Fitting a nanobody to AmmeMemoRadiSam system protein A

The site on AmmeMemoRadiSam system protein A from Glycomycetaceae posed a problem of mixed chemistry. Leucines, prolines and phenylalanines lay among charged side chains and exposed backbone, so a binder had to cover nonpolar surface while accommodating groups that normally bond to water. All structures here were computed, and each change in binding is a model's assessment of the predicted interface, not a measurement.

Target sequence: MEPNLGPVLTALARSAVATSFGPRPPGAAELLADTPPALAEKAATFVTLEREHALRGCIGTLVALRPLGVDVVRNARLAARDPRLPPVEADEVPGLTVKVAVLTPAEPLAAQDFPALLDALRPGADGLTLKDGDGRRATFLPSVWAAQPDPERFVAALLRKGGWPRRSWAGDLRSAPWPKGLRAERYGTVEYVSAP

Starting nanobody: QVQLQESGGGLVQPGGSLRLSCAASGFTEFTLYMSWVRQAPGEGREWVSRISVKSGSTYYADSVKGRFTIARDNVKNTLYLLMDSLKSDDTAVYYCARLDAFYGYPNLELYWGQGTQVTVSS

Residues were numbered sequentially along each chain, not by an antibody scheme. In the starting model, the binder's CDR3 loop reached from target Leu55 and Cys58 to the helices bearing Val144 and Lys161, while its framework met target Arg84, Leu85 and Pro86. Every mutation was made in the binder, on the current lead, which at first was the starting design.

Variant 1 had serine in place of Pro106, a CDR3 residue resting against target Phe46 and Leu141. The predicted effect was positive, and this became the current lead. Serine kept both contacts, and binder Tyr105 gained one with target Glu50. Removing the rigid proline ring may have let the loop settle more comfortably.

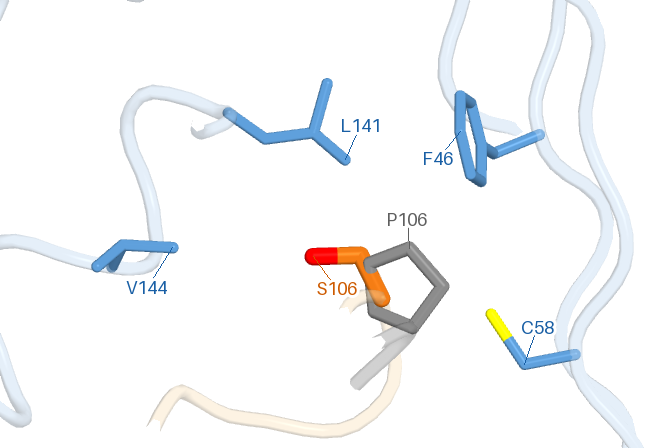
Serine in place of Pro106, with the old side chain gray, the new one orange, and target Phe46, Cys58, Leu141 and Val144 blue. Only one of the repeated predictions is pictured each time, with dashes for its possible hydrogen bonds; the text counts only contacts that most of the models share.

Variant 2 combined proline in place of Tyr103, serine in place of Gly104 and aspartate in place of Ser106, all in CDR3. Tyr103 had covered target Phe140, Val144, Ala147, Gln148 and Ala157, Gly104 had no stable partner, and Ser106 had touched target Phe46 and Leu141. Together they had a strongly negative predicted effect. Pro103 lost target Ala157, Ser104 grazed Ser143 and Val144, and Asp106 hydrogen-bonded to the Leu141 backbone but lost Phe46. Losing the aromatic ring or placing a charge beside nonpolar residues could each have been costly.

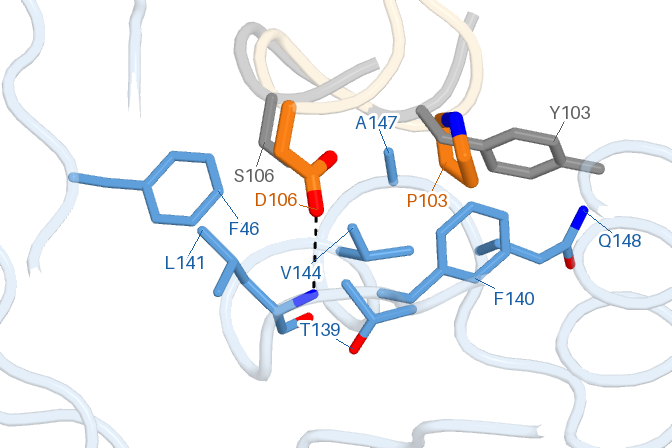
Proline in place of Tyr103 and aspartate in place of Ser106, with target Phe46, Phe140, Leu141 and Val144.

Variant 3 put methionine in place of Arg50, a CDR2 residue lying near target Arg56. It became the current lead, with a positive predicted effect. Met50 lay against target Leu85 and Pro86, so the mutation probably both relieved repulsion between positive charges and covered a hydrophobic patch.

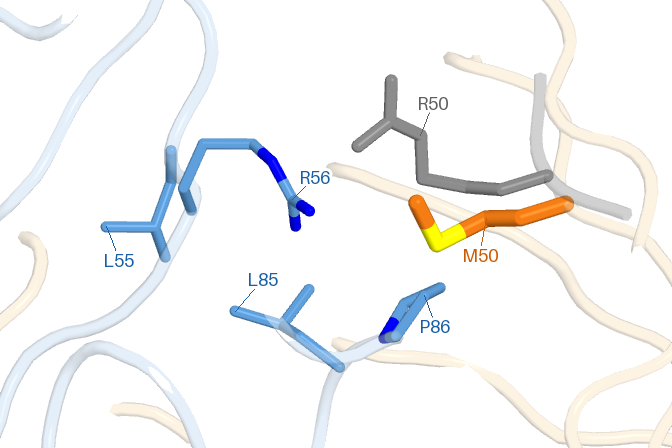
Methionine in place of Arg50, with target Leu55, Arg56, Leu85 and Pro86.

Variant 4 carried tryptophan in place of Tyr105, phenylalanine in place of Asn107 and isoleucine in place of Leu108. Within CDR3, Tyr105 had contacted target Thr48, Glu50, Leu55 and Cys58, Asn107 had touched target Phe140 and hydrogen-bonded to Lys161, and Leu108 had met target Leu55 and Arg84. The predicted effect was large and negative. Trp105 bonded to target Glu50 but left Thr48 and Cys58, Phe107 met target Arg160 and Lys161 without a hydrogen bond, and Ile108 kept the leucine's partners. Contacts shifted elsewhere too, suggesting that the larger rings disturbed the fit, though no single cause was isolated.

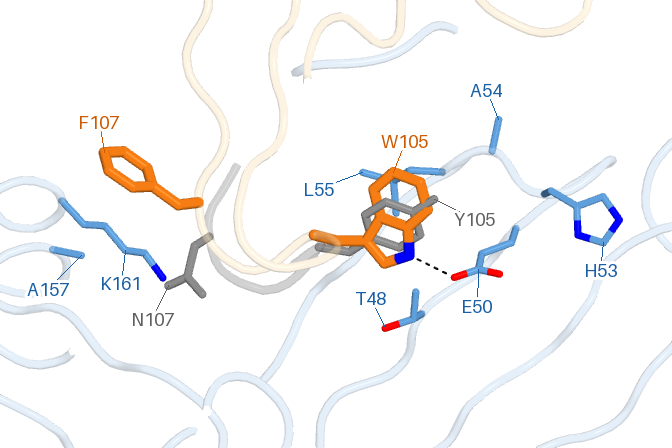
Tryptophan in place of Tyr105 and phenylalanine in place of Asn107, with target Thr48, Glu50, Leu55 and Lys161.

Variant 5 had arginine in place of Tyr33, the CDR1 residue that hydrogen-bonded to the backbone of target Leu55 and leaned on Leu85. This proved strongly negative in the prediction. The binder could not be placed reliably, leaving no new contacts to interpret. A flexible, charged chain presumably could not reproduce a hydroxyl held in position by a ring.

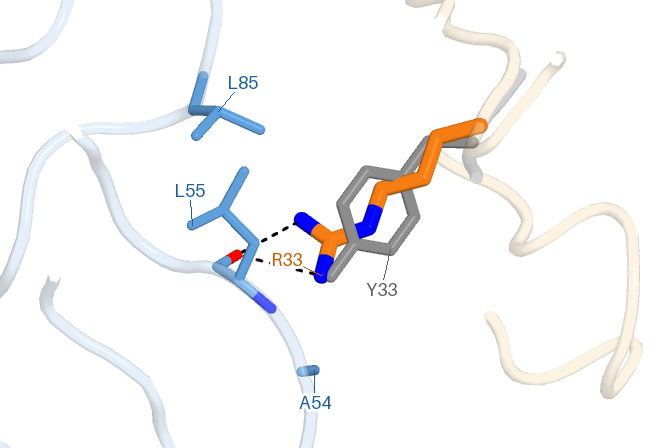
Arginine in place of Tyr33, with target Ala54, Leu55 and Leu85.

Variant 6 combined arginine in place of Met50, isoleucine in place of Leu108 and valine in place of Leu110. Met50 had covered target Leu85 and Pro86, while both CDR3 leucines had touched target Arg84, with Leu108 also reaching target Leu55. A strongly negative predicted effect followed, and no dependable complex emerged. Restoring arginine undid an earlier gain, but the share of the two beta-branched residues remained unknown.

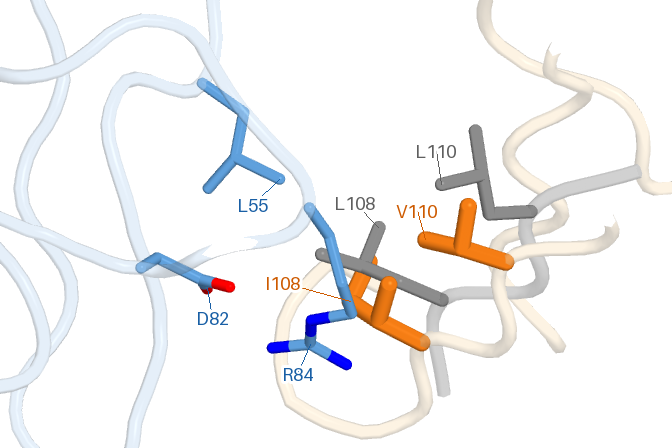
Isoleucine in place of Leu108 and valine in place of Leu110, with target Leu55, Asp82 and Arg84.

Variant 7 put tyrosine in place of Leu108, which had sat against target Leu55 and Arg84. The predicted effect was sharply negative. The binder adopted another orientation, in which Tyr108 had no lasting contact. The ring may have been too large for the space leucine occupied.

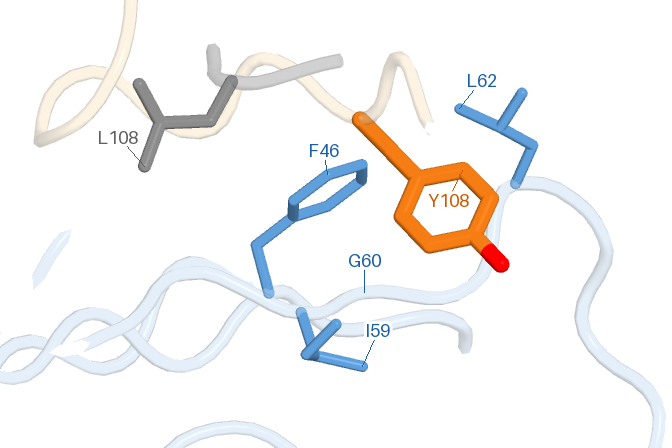
Tyrosine in place of Leu108, with the old binder laid onto the new pose beside target Phe46, Ile59, Gly60 and Leu62.

Variant 8 had leucine in place of Asn107, which had touched target Phe140 and hydrogen-bonded to Lys161. The predicted effect was negative by a wide margin. Leucine still touched the lysine but lost the bond and Phe140, while binder Ser106 lost both its partners and binder Tyr105 left target Cys58. Since leucine and asparagine are similar in shape, the polar amide probably helped hold this stretch of CDR3 in position.

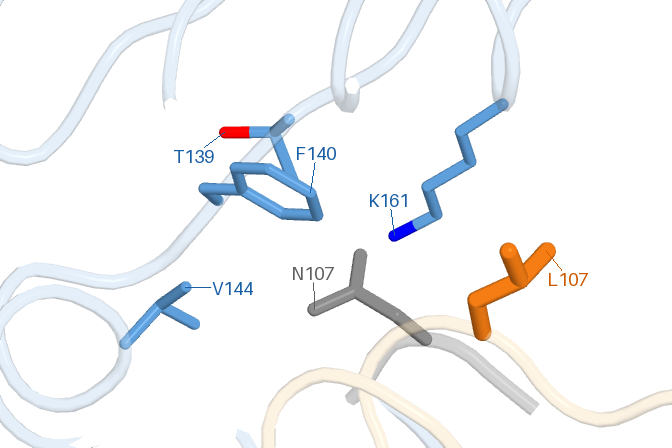
Leucine in place of Asn107, with target Thr139, Phe140, Val144 and Lys161.

Variant 9 carried phenylalanine in place of Tyr59, a CDR2 residue resting on target Pro86. The predicted effect was about neutral, and the current lead kept its tyrosine. Phenylalanine made the same contact, suggesting that the hydroxyl contributed little.

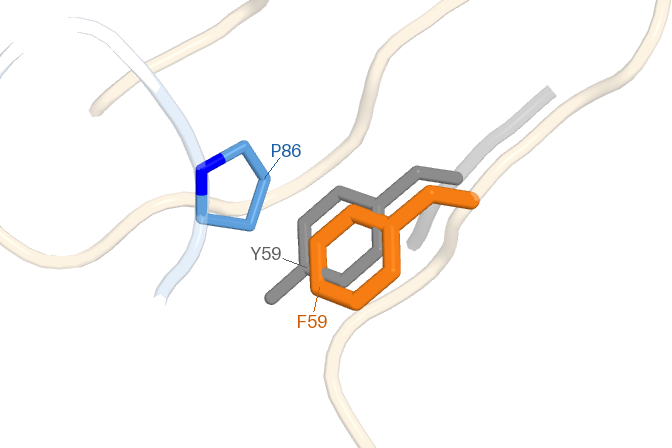
Phenylalanine in place of Tyr59, with target Pro86.

Variant 10 combined isoleucine in place of Tyr59, phenylalanine in place of Leu99 and tyrosine in place of Leu108. Tyr59 had met target Pro86, Leu99 in CDR3 had met target Arg84 and Leu85, and Leu108 had met target Leu55 and Arg84. Their joint predicted effect was strongly negative, and the binder's placement was uncertain. Tyr108 had been damaging alone and could have accounted for the result.

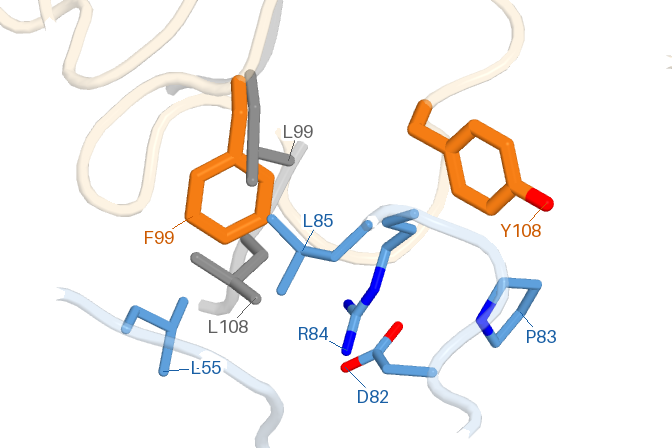
Phenylalanine in place of Leu99 and tyrosine in place of Leu108, laid onto the earlier design's pose beside target Leu55, Arg84 and Leu85.

Variant 11 had valine in place of Thr31, serine in place of Gly104 and histidine in place of Ser106. Neither Thr31 in CDR1 nor Gly104 had a stable partner, whereas Ser106 had touched target Phe46 and Leu141. The predicted effect was positive, and all three mutations entered the current lead. His106 kept those contacts, added target Cys58 and hydrogen-bonded to Ser143. Ser104 only brushed target Ser143 and Val144, and Val31 made no regular contact. Histidine, offering both a ring and a polar group, seemed the likeliest contributor, but it was not tested alone.

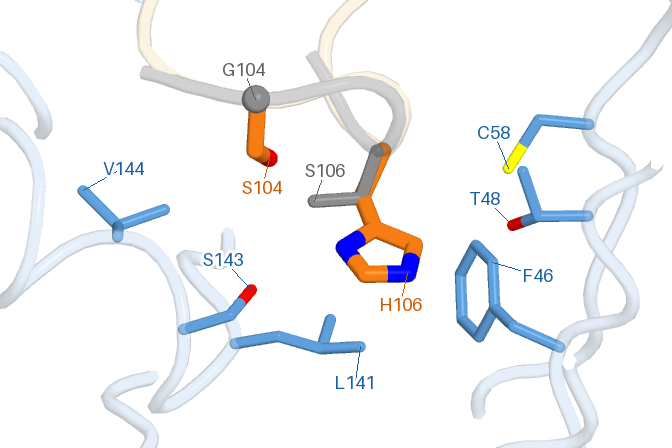
Histidine in place of Ser106 and serine in place of Gly104, with target Phe46, Cys58, Leu141, Ser143 and Val144.

Variant 12 put serine in place of Ala101, aspartate in place of His106 and valine in place of Leu110. Ala101 in CDR3 had no persistent contact, His106 had engaged target Phe46, Cys58, Leu141 and Ser143, and Leu110 had touched target Arg84. The combination had a large negative predicted effect. Ser101 remained unengaged and Val110 kept its contact. Asp106 retained target Leu141 and the Ser143 bond, but lost Phe46 and Cys58 and lay near the like charge of Glu191. Binder Asn107 also lost its hydrogen bond. Repulsion and poorer packing may have outweighed a new salt bridge between binder Glu29 and target Arg160.

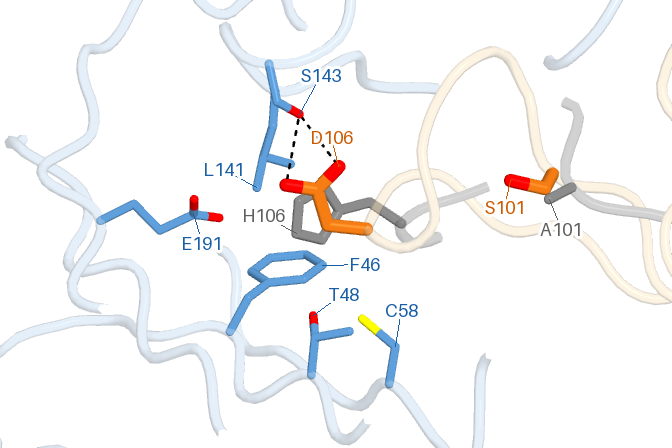
Aspartate in place of His106 and serine in place of Ala101, with target Phe46, Cys58, Leu141, Ser143 and Glu191.

Variant 13 had phenylalanine in place of Tyr33, which had bonded to the target's Leu55 backbone and touched Leu85. The predicted effect came out strongly negative. The ring still met Leu85, but the hydrogen bond was gone. Unlike the hydroxyl of binder Tyr59, this one had a partner and appeared to anchor the interface.

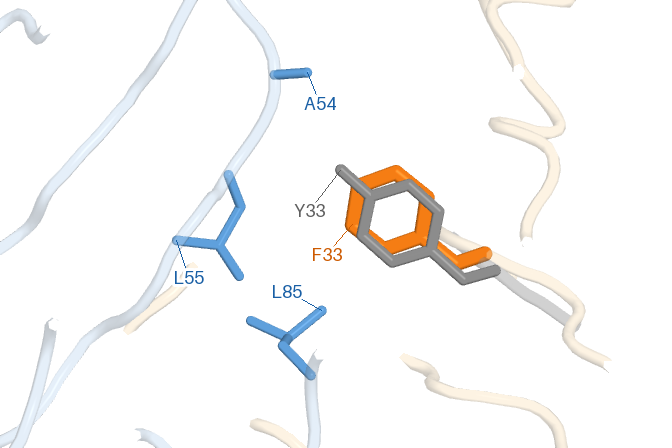
Phenylalanine in place of Tyr33, with target Ala54, Leu55 and Leu85.

Variant 14 carried phenylalanine in place of Leu99, which had rested against target Arg84 and Leu85. Its predicted effect was negative. The ring kept both partners and also reached target Leu55 and Cys58, but with the binder seated differently. The extra bulk probably displaced a better arrangement.

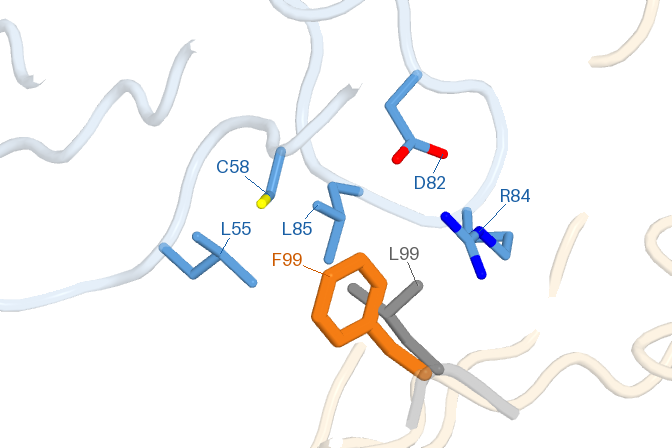
Phenylalanine in place of Leu99, with the old binder laid onto the new pose beside target Leu55, Cys58, Arg84 and Leu85.

Variant 15 combined isoleucine in place of Leu32, tyrosine in place of Asn107 and aspartate in place of Leu108. Leu32 in CDR1 had touched target Leu55, Asn107 had engaged target Phe140 and Lys161, and Leu108 had met target Leu55 and Arg84. The predicted effect was heavily negative. In an altered orientation, Tyr107 met target Ile59 and Leu78 and formed a backbone-to-backbone hydrogen bond with Gly60, while Ile32 and Asp108 had no stable partners. Losing the amide and the nonpolar cover over target Leu55 may both have mattered.

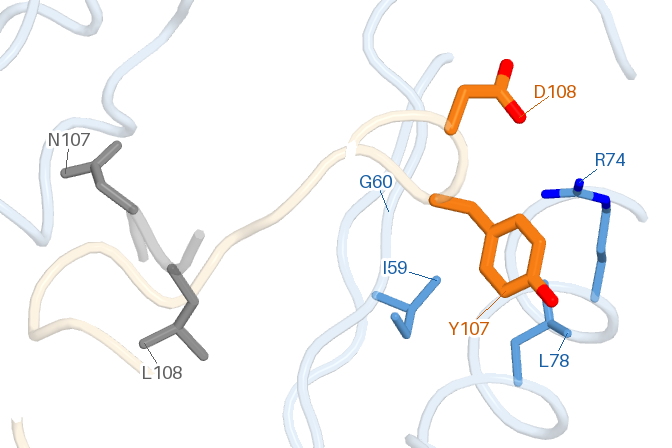
Tyrosine in place of Asn107 and aspartate in place of Leu108, with the old binder laid onto the new pose beside target Ile59, Gly60, Arg74 and Leu78.

Variant 16 put aspartate in place of Leu99, the neighbor of target Arg84 and Leu85. A large negative effect was predicted, with no trustworthy binding geometry. Although an arginine was nearby, burying a carboxylate beside the target leucine probably cost more than any attraction could repay.

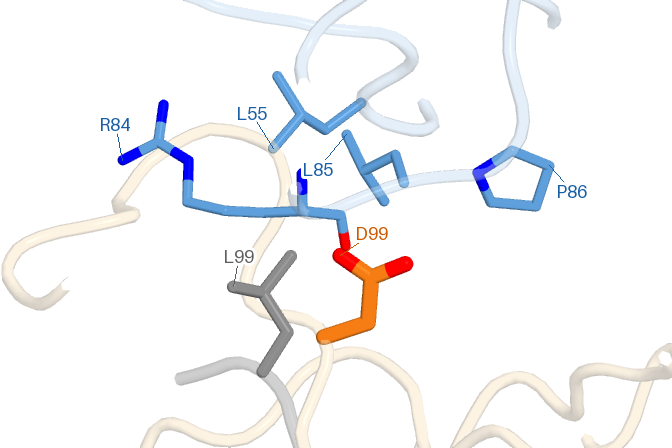
Aspartate in place of Leu99, laid onto the earlier design's pose beside target Leu55, Arg84, Leu85 and Pro86.

Variant 17 had tyrosine in place of Leu32, valine in place of Met50 and glutamine in place of Tyr103. The old residues had covered, respectively, target Leu55, the Leu85 and Pro86 pair, and the patch around Val144. The predicted effect was strongly negative. The binder moved, leaving Tyr32 without a regular partner, Val50 skimming target Arg84 and Pro86, and Gln103 brushing target Phe46, Cys58 and Arg84. Several nonpolar contacts apparently weakened together, so their roles could not be separated.

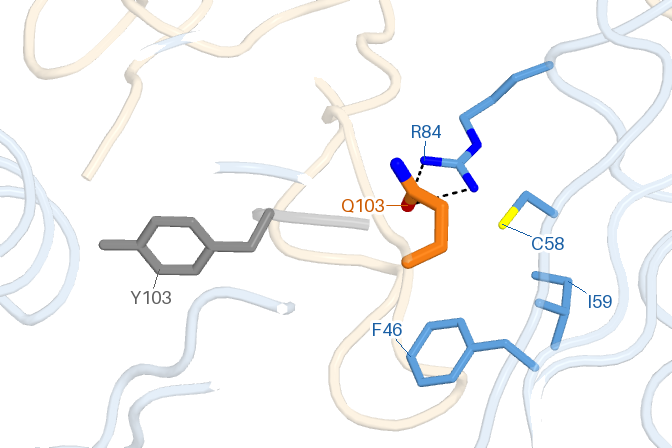
Glutamine in place of Tyr103, with the old binder laid onto the new pose beside target Phe46, Cys58, Ile59 and Arg84.

The best design overall was variant 11, with valine in place of Thr31, methionine in place of Arg50, serine in place of Gly104 and histidine in place of Pro106. Relative to the start, the predicted effect was strongly positive, and the interface was modelled with confidence.

Final nanobody: QVQLQESGGGLVQPGGSLRLSCAASGFTEFVLYMSWVRQAPGEGREWVSMISVKSGSTYYADSVKGRFTIARDNVKNTLYLLMDSLKSDDTAVYYCARLDAFYSYHNLELYWGQGTQVTVSS

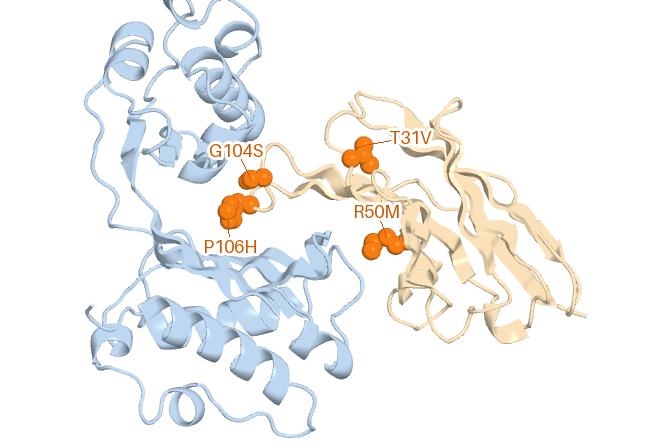
The final complex, with the target pale blue, the binder pale orange and the side chains that differ from the start as orange spheres.

The predictions favored closely fitted nonpolar side chains around target Leu55, Arg84, Leu85 and Pro86, supplied by binder Leu32, Trp47, Met50, Leu99, Leu108 and Leu110, with either tyrosine or phenylalanine at position 59. They also favored keeping the hydrogen bonds from binder Tyr33 to the target's Leu55 backbone and from binder Asn107 to target Lys161. Binder Tyr103 covered the target's helical patch, Tyr105 covered its strand residues, and position 106 suited an uncharged polar residue, possibly histidine most of all, although the evidence for these three rings came from combined mutations. On the binder, the predictions argued against arginine at 50, loss of the hydroxyl at 33 or the amide at 107, aromatic bulk at 99 or 108, and negative charge at 99 and probably at 106.